The target is the effector-associated constant component EACC1 from an unclassified Streptomyces, possibly just one domain of it.

Target sequence: MRVTLQIDGDSTEGDVRSLFEWLLLDRTIRREVRVEMTSSSLPLPGQQGAPLDLVSLVLGSGISAGSLGVSIASWRATRPQKPTITVERADGSKVTITGATRDEAQHLIEQLLEE

Starting nanobody, numbered sequentially along the chain: QVQLVESGGGLVQAGGSLRLSCAASGRTFSDYIFAWFRQAPGKEREFVAAVSPRGNTKYADSVKGRFTISRDNAKNTVFLQMNSLKPEDTAVYYCAALIILRVPIGGDEYDYWGQGTQVTVSS

Structure prediction before any mutation:
Amino acid sequence: MRVTLQIDGDSTEGDVRSLFEWLLLDRTIRREVRVEMTSSSLPLPGQQGAPLDLVSLVLGSGISAGSLGVSIASWRATRPQKPTITVERADGSKVTITGATRDEAQHLIEQLLEE
Amino acid sequence: QVQLVESGGGLVQAGGSLRLSCAASGRTFSDYIFAWFRQAPGKEREFVAAVSPRGNTKYADSVKGRFTISRDNAKNTVFLQMNSLKPEDTAVYYCAALIILRVPIGGDEYDYWGQGTQVTVSS
């Protein structure tokens, strides 16, 4: 299963890179998930390349929706401003997390990844 | 590639403190996640703590609140501050480095390892 994570309003790319690095700290995620930074857009003519503004995940069969939800929600809880996160599946199903508590964010992400 | 050299191990009484250092040499210190692992005699190597290039940290439950991992990017050095040490913390402690741009699916191994430093906590 392929999933994308986007941080809304992150103009500096700092939070996207921070989330990417956070996920790589977790051994279970490294074992069961391919974690990459990618771009939501194509480069404009004359542009060197589009900025990397997404985290792309390819989930292996061994990862639980709960484990991934806990990790993402925990990262968000460490941010001073609690950024808005959009989690999107390849089929277009998505959830946007704004203003949620840590437990609410975890639950929403888990439900999305389970269907 | 990176070479890792640990130091700061030794004998300490229970309740005491030690600070481990890991000197990293080679290219591009900022491209690595660094971690500490430990291995007690007769046990599997276990995760202790990790720190990302941007300073995010993760700890094993057994050391949370007692140990602090940090990195000094200017000195290419990673630290593990160990407080409130217990006899069960006795182990060889290893520094490890992971290249974040080449982590494949199913990859849970760190790319580079130090030789280890002994920590012994007496009761």
């Amino acid at each position: 299963m392929r999933v994308t994570l986007q941080i809304d309003g992150d103009s500096t790319e700092g939070d996207v890179r921070s989330l990417f690095e956070w996920l790589l700290l977790d051994r279970t995620i490294r074992r069961e998930v391919r974690v990459e930074m990618t771009s939501s857009s194509l480069p404009l003519p004359g542009q060197q390349g589009a900025p990397l503004d997404l985290v792309s995940l390819v989930l292996g069969s061994g990862i639980s929706a709960g484990s991934l939800g806990v990790s993402i929600a925990s990262w968000r809880a460490t941010r001073p401003q609690k950024p808005t996160i959009t989690v999107e599946r390849a089929d277009g199903s998505k959830v946007t997390i704004t203003g949620a508590t840590r437990d609410e964010a975890q639950h929403l992400i888990e439900q999305l990844l389970e269907e | 590639q990176v070479q890792l050299v640990e130091s700061g191990g030794g004998l300490v009484q229970a309740g005491g403190s030690l600070r481990l250092s890991c000197a990293a040499s080679g290219r591009t210190f900022s491209d690595y996640i660094f971690a500490w692992f430990r291995q007690a005699p007769g046990k599997e190597r276990e995760f202790v703590a990790a720190v990302s290039p941007r300073g995010n940290t993760k700890y094993a439950d057994s050391v949370k609140g007692r140990f602090t991992i940090s990195r000094d990017n200017a000195k290419n050095t990673v630290f593990l501050q160990m407080n409130s040490l217990k006899p069960e913390d006795t182990a060889v402690y290893y520094c490890a480095a992971l290249i974040i741009l080449r982590v494949p699916i199913g990859g849970d191994e760190y790319d580079y390892w130090g030789q280890g430093t002994q920590v012994t906590v007496s009761s």

Every structure and change in binding described here is a computer's prediction, not an experimental observation.

Round 1. Does mutating the binder's Ile33 to Leu, in CDR1, improve complementarity with the target?

Prediction: No, binding worsens. Neither version settles into a reliable pose, so contacts cannot explain the difference. The starting design remains the incumbent, the best so far.

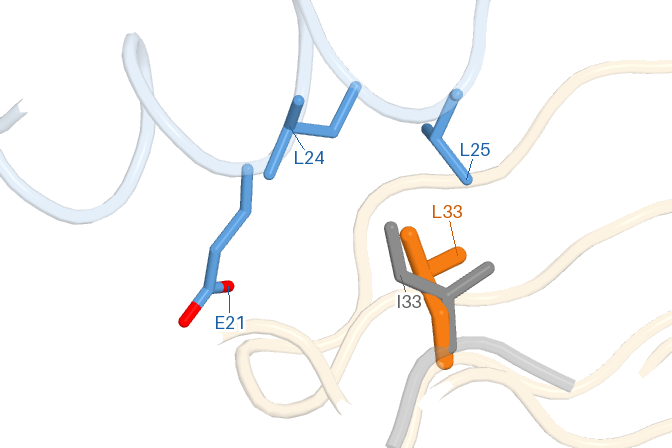
Ile33 to Leu near the target's Glu21, Leu24 and Leu25, with the old side chain gray, the new one orange and target residues blue. Dashes in these pictures mark polar contacts in a single prediction; some don't hold up in repeat predictions, and the text doesn't count them.

Round 2. Is binding damaged by Arg54 to Leu in CDR2, together with Pro104 to Arg in CDR3?

Prediction: It isn't; binding improves. A credible pose now emerges. Leu54 rests against the target's helical Arg17, Ser18 and Glu21, its backbone hydrogen-bonding to Glu21, while Arg104 lies against the target's Leu24. Leucine may spare the binder a repulsion from Arg17, though neither mutation can be credited alone. Both carry forward.

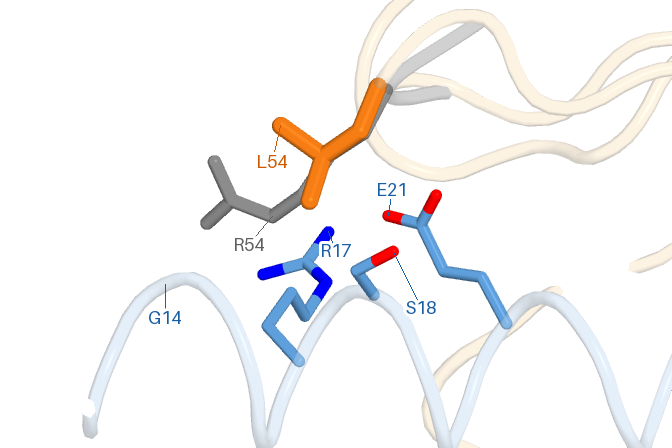
Arg54 to Leu beside the target's Gly14, Arg17, Ser18 and Glu21.

Round 3. Does Asn56 to Gln, in CDR2, compromise recognition of the target?

Prediction: No, recognition improves. Asparagine hydrogen-bonds to the target's Arg79 and to the side chain and backbone of Ser18, and leans on Trp22. Glutamine gives up Arg79, keeps the rest and adds packing against Ser18. Its extra methylene plausibly seats the amide more snugly on the helix. Although the binder's Val103 loses touch with the target's Glu36, Gln56 joins the incumbent.

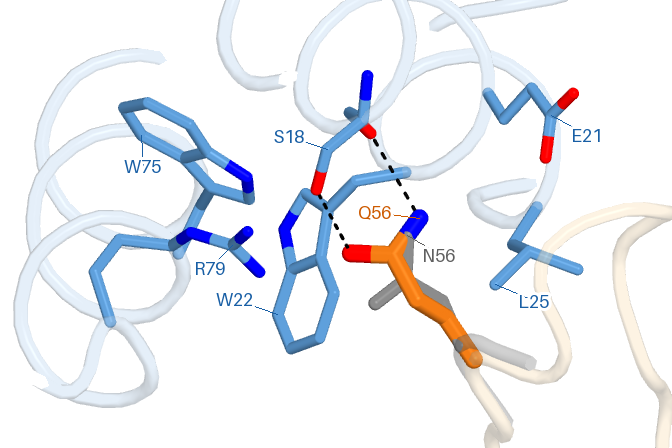
Asn56 to Gln with the target's Ser18, Glu21, Trp22, Leu25, Trp75 and Arg79.

Round 4. What do Ile105 to Leu and Gly107 to Phe, both in CDR3, do to affinity?

Prediction: Nothing meaningful; affinity holds steady. Position 105 trades the target's Arg34 for Glu32, and the binder's Val103 trades Arg34 for Leu24. Phe107 only grazes the target's Arg30 and Arg31, as glycine does. Contacts seem to be shuffled without net gain, and neither mutation is kept.

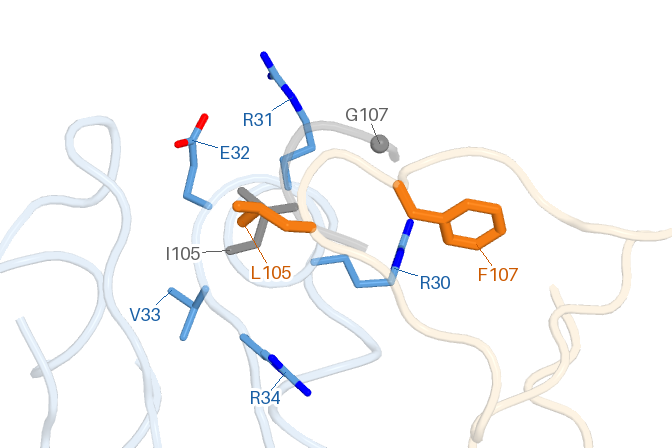
Ile105 to Leu and Gly107 to Phe along the target's Arg30 through Arg34.

Round 5. Is Ile33 to Met, paired with Lys58 to Phe in CDR2, enhancing, neutral or detrimental?

Prediction: Strongly detrimental. In the incumbent, Ile33 nestles against the target's Leu24 and Leu25, while Lys58 lies along Leu25 and Asp26 and forms a salt bridge with the latter. The variant has no dependable pose. Phenylalanine cannot make that bridge, and flexible methionine may fit the leucines poorly, but either could be responsible. Both are discarded.

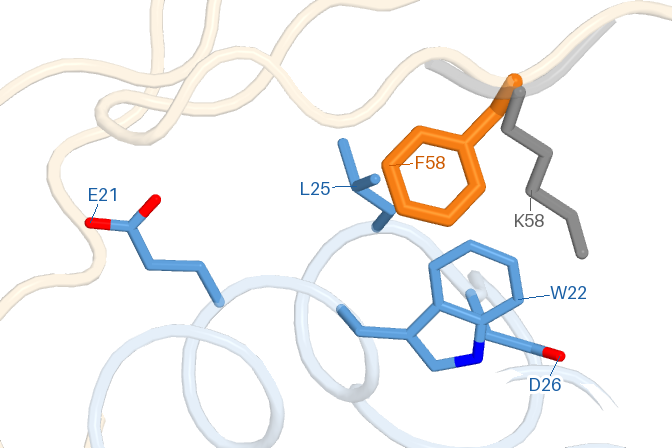
Lys58 to Phe, overlaid on the earlier pose, near the target's Glu21, Trp22, Leu25 and Asp26.

Round 6. Does Ser52 to Arg, in CDR2, reduce affinity?

Prediction: Yes, sharply. Serine hydrogen-bonds to the target's Glu21 and sits against Glu21 and Leu25. Arginine might seem a natural partner for glutamate, yet the model can no longer place the binder with confidence. The site probably has room only for something small, and serine stays.

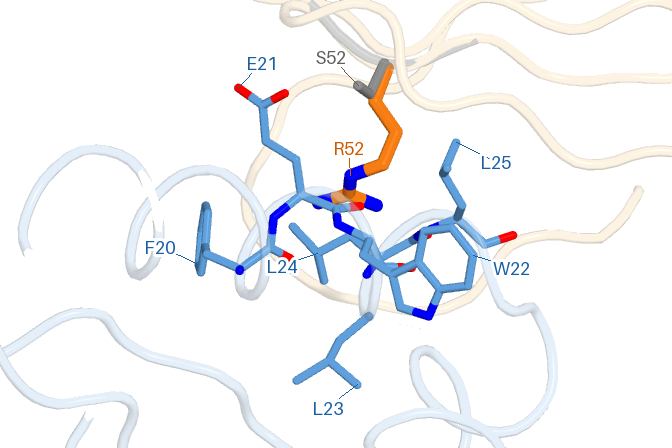
Ser52 to Arg, overlaid on the earlier pose, beside the target's Phe20 through Leu25.

Round 7. Do Pro53 to His in CDR2 and Leu101 to Trp in CDR3 improve complementarity?

Prediction: No, binding worsens. Proline's packing against the target's Glu21 gives way to a hydrogen bond from histidine's backbone. Leu101 rests on the target's Phe20, whereas the larger tryptophan finds no lasting partner. Either loss could matter, and the pair is dropped.

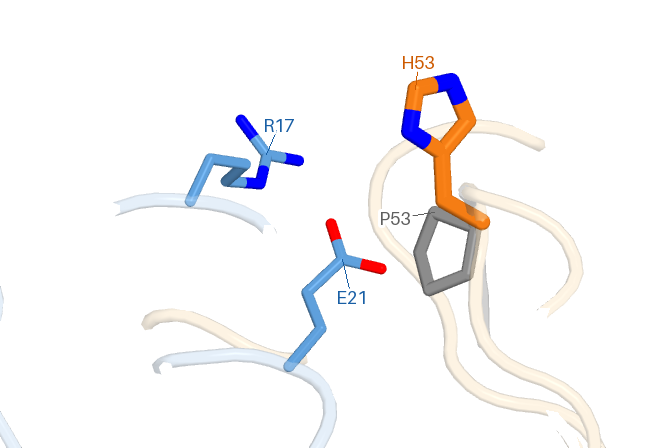
Pro53 to His near the target's Arg17 and Glu21.

Round 8. Does Pro53 to Phe damage binding?

Prediction: It does; binding suffers. Packing on the target's Glu21 again becomes a backbone hydrogen bond, and the binder's Ser30 gains a backbone bond to the target's Arg17. These apparently do not make up for proline's compact ring, so the incumbent stands.

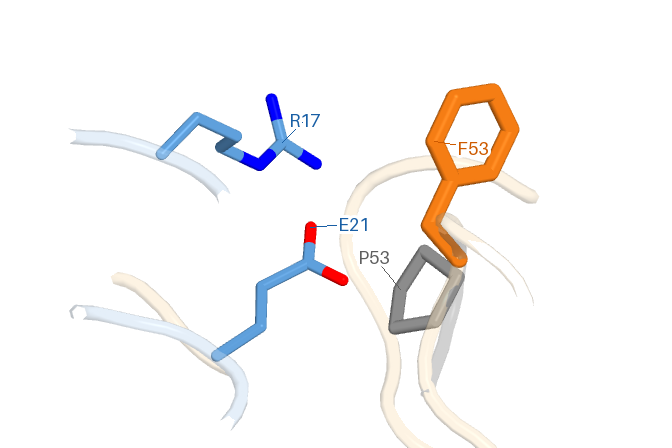
Pro53 to Phe near the target's Arg17 and Glu21.

Round 9. Does Pro53 to Met compromise recognition?

Prediction: Yes, severely. The same exchange occurs at the target's Glu21, and the binder's Ser52 loses contact with Leu25. In CDR3, Arg102 gains packing and a backbone bond with the target's Met37, while Val103 shifts from Arg34 to Glu36. The contacts do not explain the size of the drop, but all three replacements suggest that proline's close fit or rigidity matters. It stays.

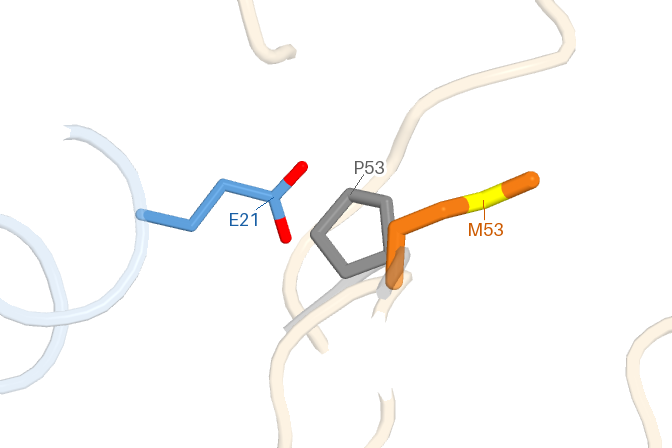
Pro53 to Met beside the target's Glu21.

Round 10. What does Thr57 to Ser, in CDR2, do to affinity?

Prediction: Essentially nothing. Both residues merely brush the target's Trp22 and Leu25, so threonine's methyl group probably contributes little. The incumbent is unchanged.

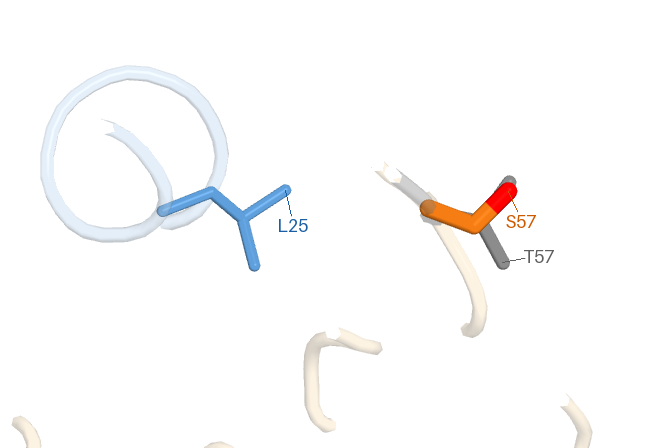
Thr57 to Ser near the target's Leu25.

Round 11. How would you classify Val103 to Leu with Gly107 to Arg, both in CDR3: enhancing, neutral or detrimental?

Prediction: Enhancing. Valine touches the target's Arg34, while the longer leucine spans Arg34 and Glu36, neighbors on one face of a strand. Where glycine only skims Arg30 and Arg31, Arg107 makes a backbone-to-backbone hydrogen bond with Arg30. The binder's Arg102 also gains packing and hydrogen bonds to the target's Met37, though Ser52 loses contact with Leu25 and Leu98 with Arg30.

CDR3 appears better aligned with the strand, but the two mutations' shares cannot be separated. Both enter the incumbent.

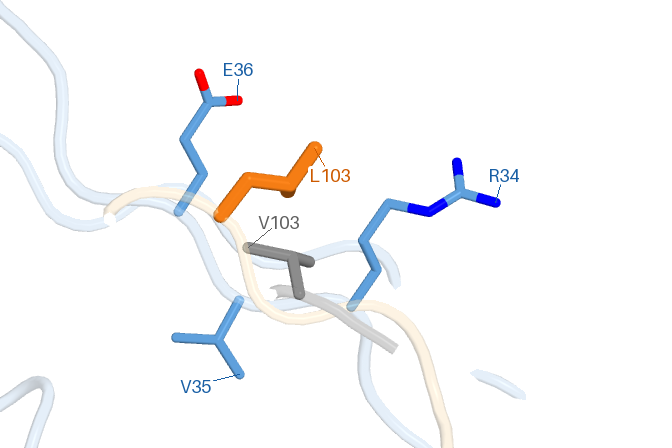
Val103 to Leu, with the old binder overlaid on the new pose, beside the target's Arg34, Val35 and Glu36.

Round 12. Do Glu109 to Asp and Tyr110 to His, in CDR3, reduce affinity?

Prediction: Yes, they reduce it. Neither acid at 109 holds a steady contact, but Tyr110 lies against the target's Arg30 and histidine does not. The binder's Arg102 loses its backbone pairing with Met37, and Leu103 leaves Arg34 and Glu36. New contacts from Ser52 to Leu25 and Ile99 to Arg30 apparently fail to compensate. Neither mutation is kept.

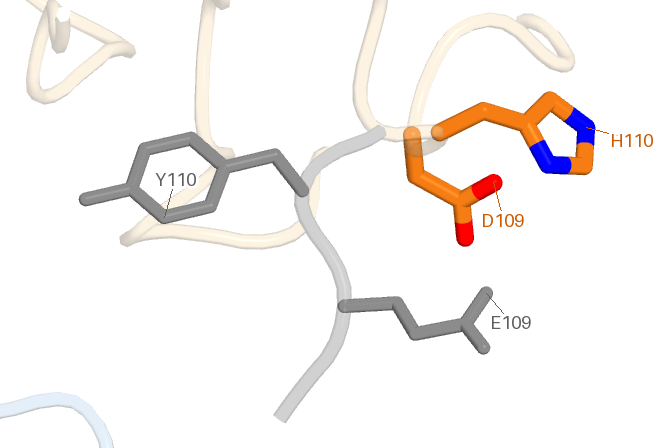
Glu109 to Asp and Tyr110 to His, with the old binder overlaid on the new pose and no target residue close enough to draw.

Round 13. Does Gly106 to Asp in CDR3, combined with Tyr110 to His, improve complementarity?

Prediction: No, binding worsens greatly. Glycine lightly touches the target's Arg30, Arg31 and Val33, but aspartate holds no contact despite the nearby positive charges. His110 again misses Arg30. The binder's Arg102 loses its hydrogen bonds to Met37 and Leu103 leaves Arg34, although Ser52 and Leu98 regain their earlier packing. The steeper fall than in round 12 hints that the loop needs glycine's flexibility, though neither mutation is tested alone. Both are dropped.

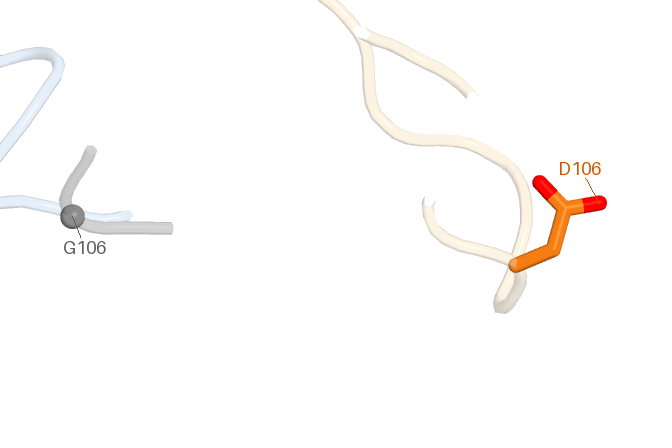
Gly106 to Asp, with the old binder overlaid on the new pose and no target residue close enough to draw.

Round 14. Does Ile33 to Arg damage binding?

Prediction: It does, badly. Isoleucine covers the target's Leu24 and Leu25, and with arginine no trustworthy pose remains. A long, charged side chain is presumably ill suited to this greasy patch. The incumbent holds.

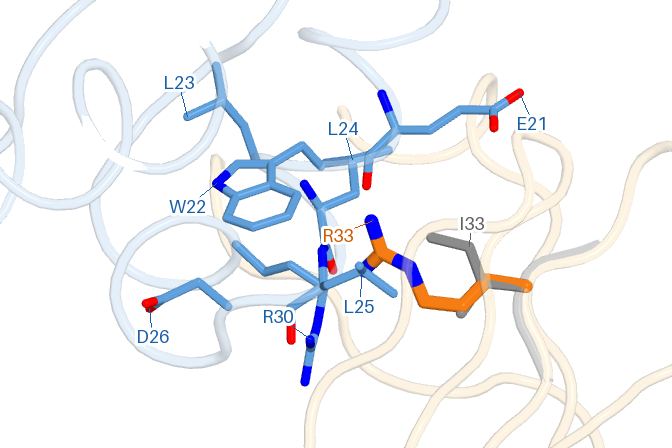
Ile33 to Arg, overlaid on the earlier pose, near the target's Glu21 through Asp26 and Arg30.

Round 15. Do Leu54 to Phe and, in CDR3, Leu98 to Ile compromise recognition?

Prediction: Yes, heavily. Phe54 keeps leucine's contacts with the target's Arg17, Ser18 and Glu21. Position 98 loses only a faint touch on Leu24 while still grazing Arg30, and the binder's Ser52 regains Leu25. Such small changes do not account for the decline. Both leucines remain.

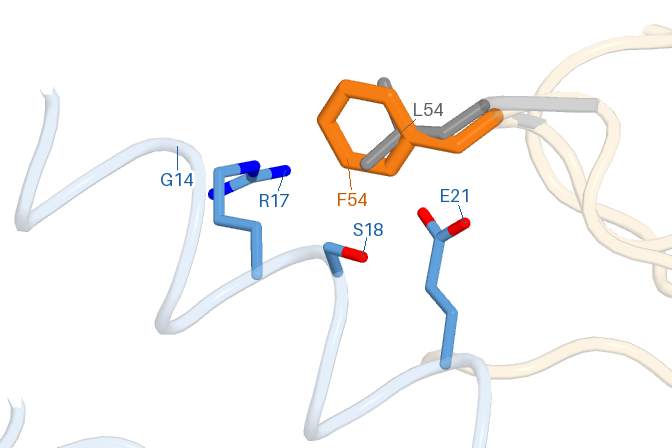
Leu54 to Phe beside the target's Gly14, Arg17, Ser18 and Glu21.

Round 16. What does Ile33 to Leu do to affinity in the present incumbent?

Prediction: Lowers it, as in round 1. Leucine still meets the target's Leu24 and Leu25, but the binder's Ile100 comes away from Glu21. Being hydrophobic seems insufficient: isoleucine's branching close to the backbone may also support neighboring contacts. Ile33 is retained.

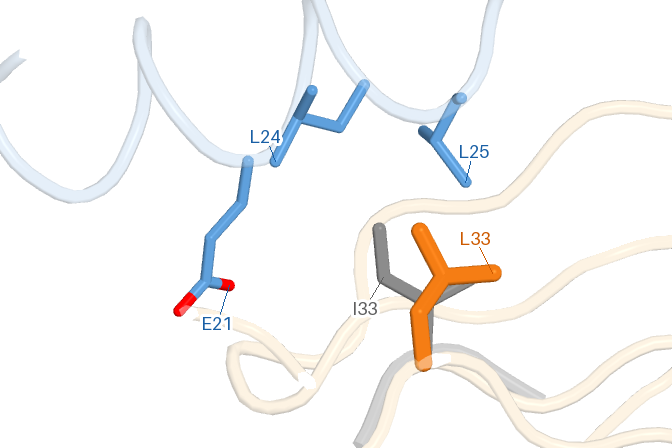
Ile33 to Leu near the target's Glu21, Leu24 and Leu25.

The best design overall is the one from round 11, carrying Arg54 to Leu, Asn56 to Gln, Val103 to Leu, Pro104 to Arg and Gly107 to Arg. It is predicted to bind far better than the starting design, with a confidently modelled interface.

Final sequence: QVQLVESGGGLVQAGGSLRLSCAASGRTFSDYIFAWFRQAPGKEREFVAAVSPLGQTKYADSVKGRFTISRDNAKNTVFLQMNSLKPEDTAVYYCAALIILRLRIGRDEYDYWGQGTQVTVSS

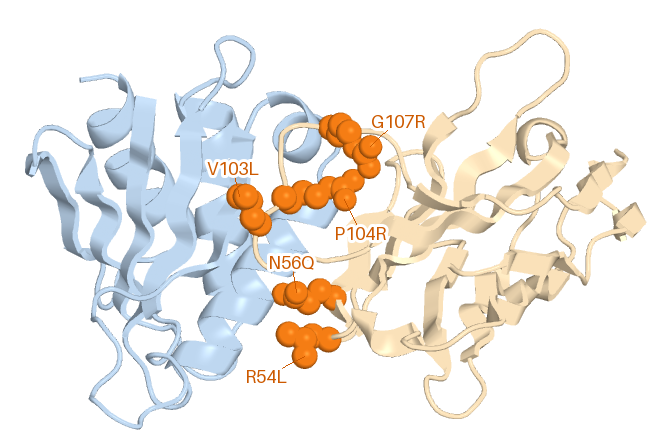
The final complex, with the target pale blue, the binder pale orange and side chains that differ from the start as orange spheres.

What does this target want from a binder? Along its helix from Arg17 to Leu25, the predictions favor a close fit. The binder's Ile33 covers Leu24 and Leu25, while small, polar Ser52 and rigid Pro53 meet Glu21. Aliphatic Leu54 lies over Arg17, Ser18 and Glu21, and Ile100 rests on Phe20 and Glu21. The long amide of Gln56 reaches Ser18 and Trp22, and positively charged Lys58 pairs with Asp26.

Along the target's strand and the arginines before it, they favor backbone hydrogen bonds supported by packing. The binder's Arg102, Arg104 and Arg107 bond through their backbones to Met37, Val35 and Arg30, respectively, so their charge is not shown to be necessary. Leu103 spans Arg34 and Glu36, acidic Asp108 forms a salt bridge with Arg27, and aromatic Tyr110 lies on Arg30.

The predictions argue against replacing the binder's Ile33 or Pro53, or putting a large side chain at 52. More tentatively, since these mutations come only in pairs, they disfavor phenylalanine at 54 or 58, isoleucine at 98, tryptophan at 101, aspartate at 106 and histidine at 110.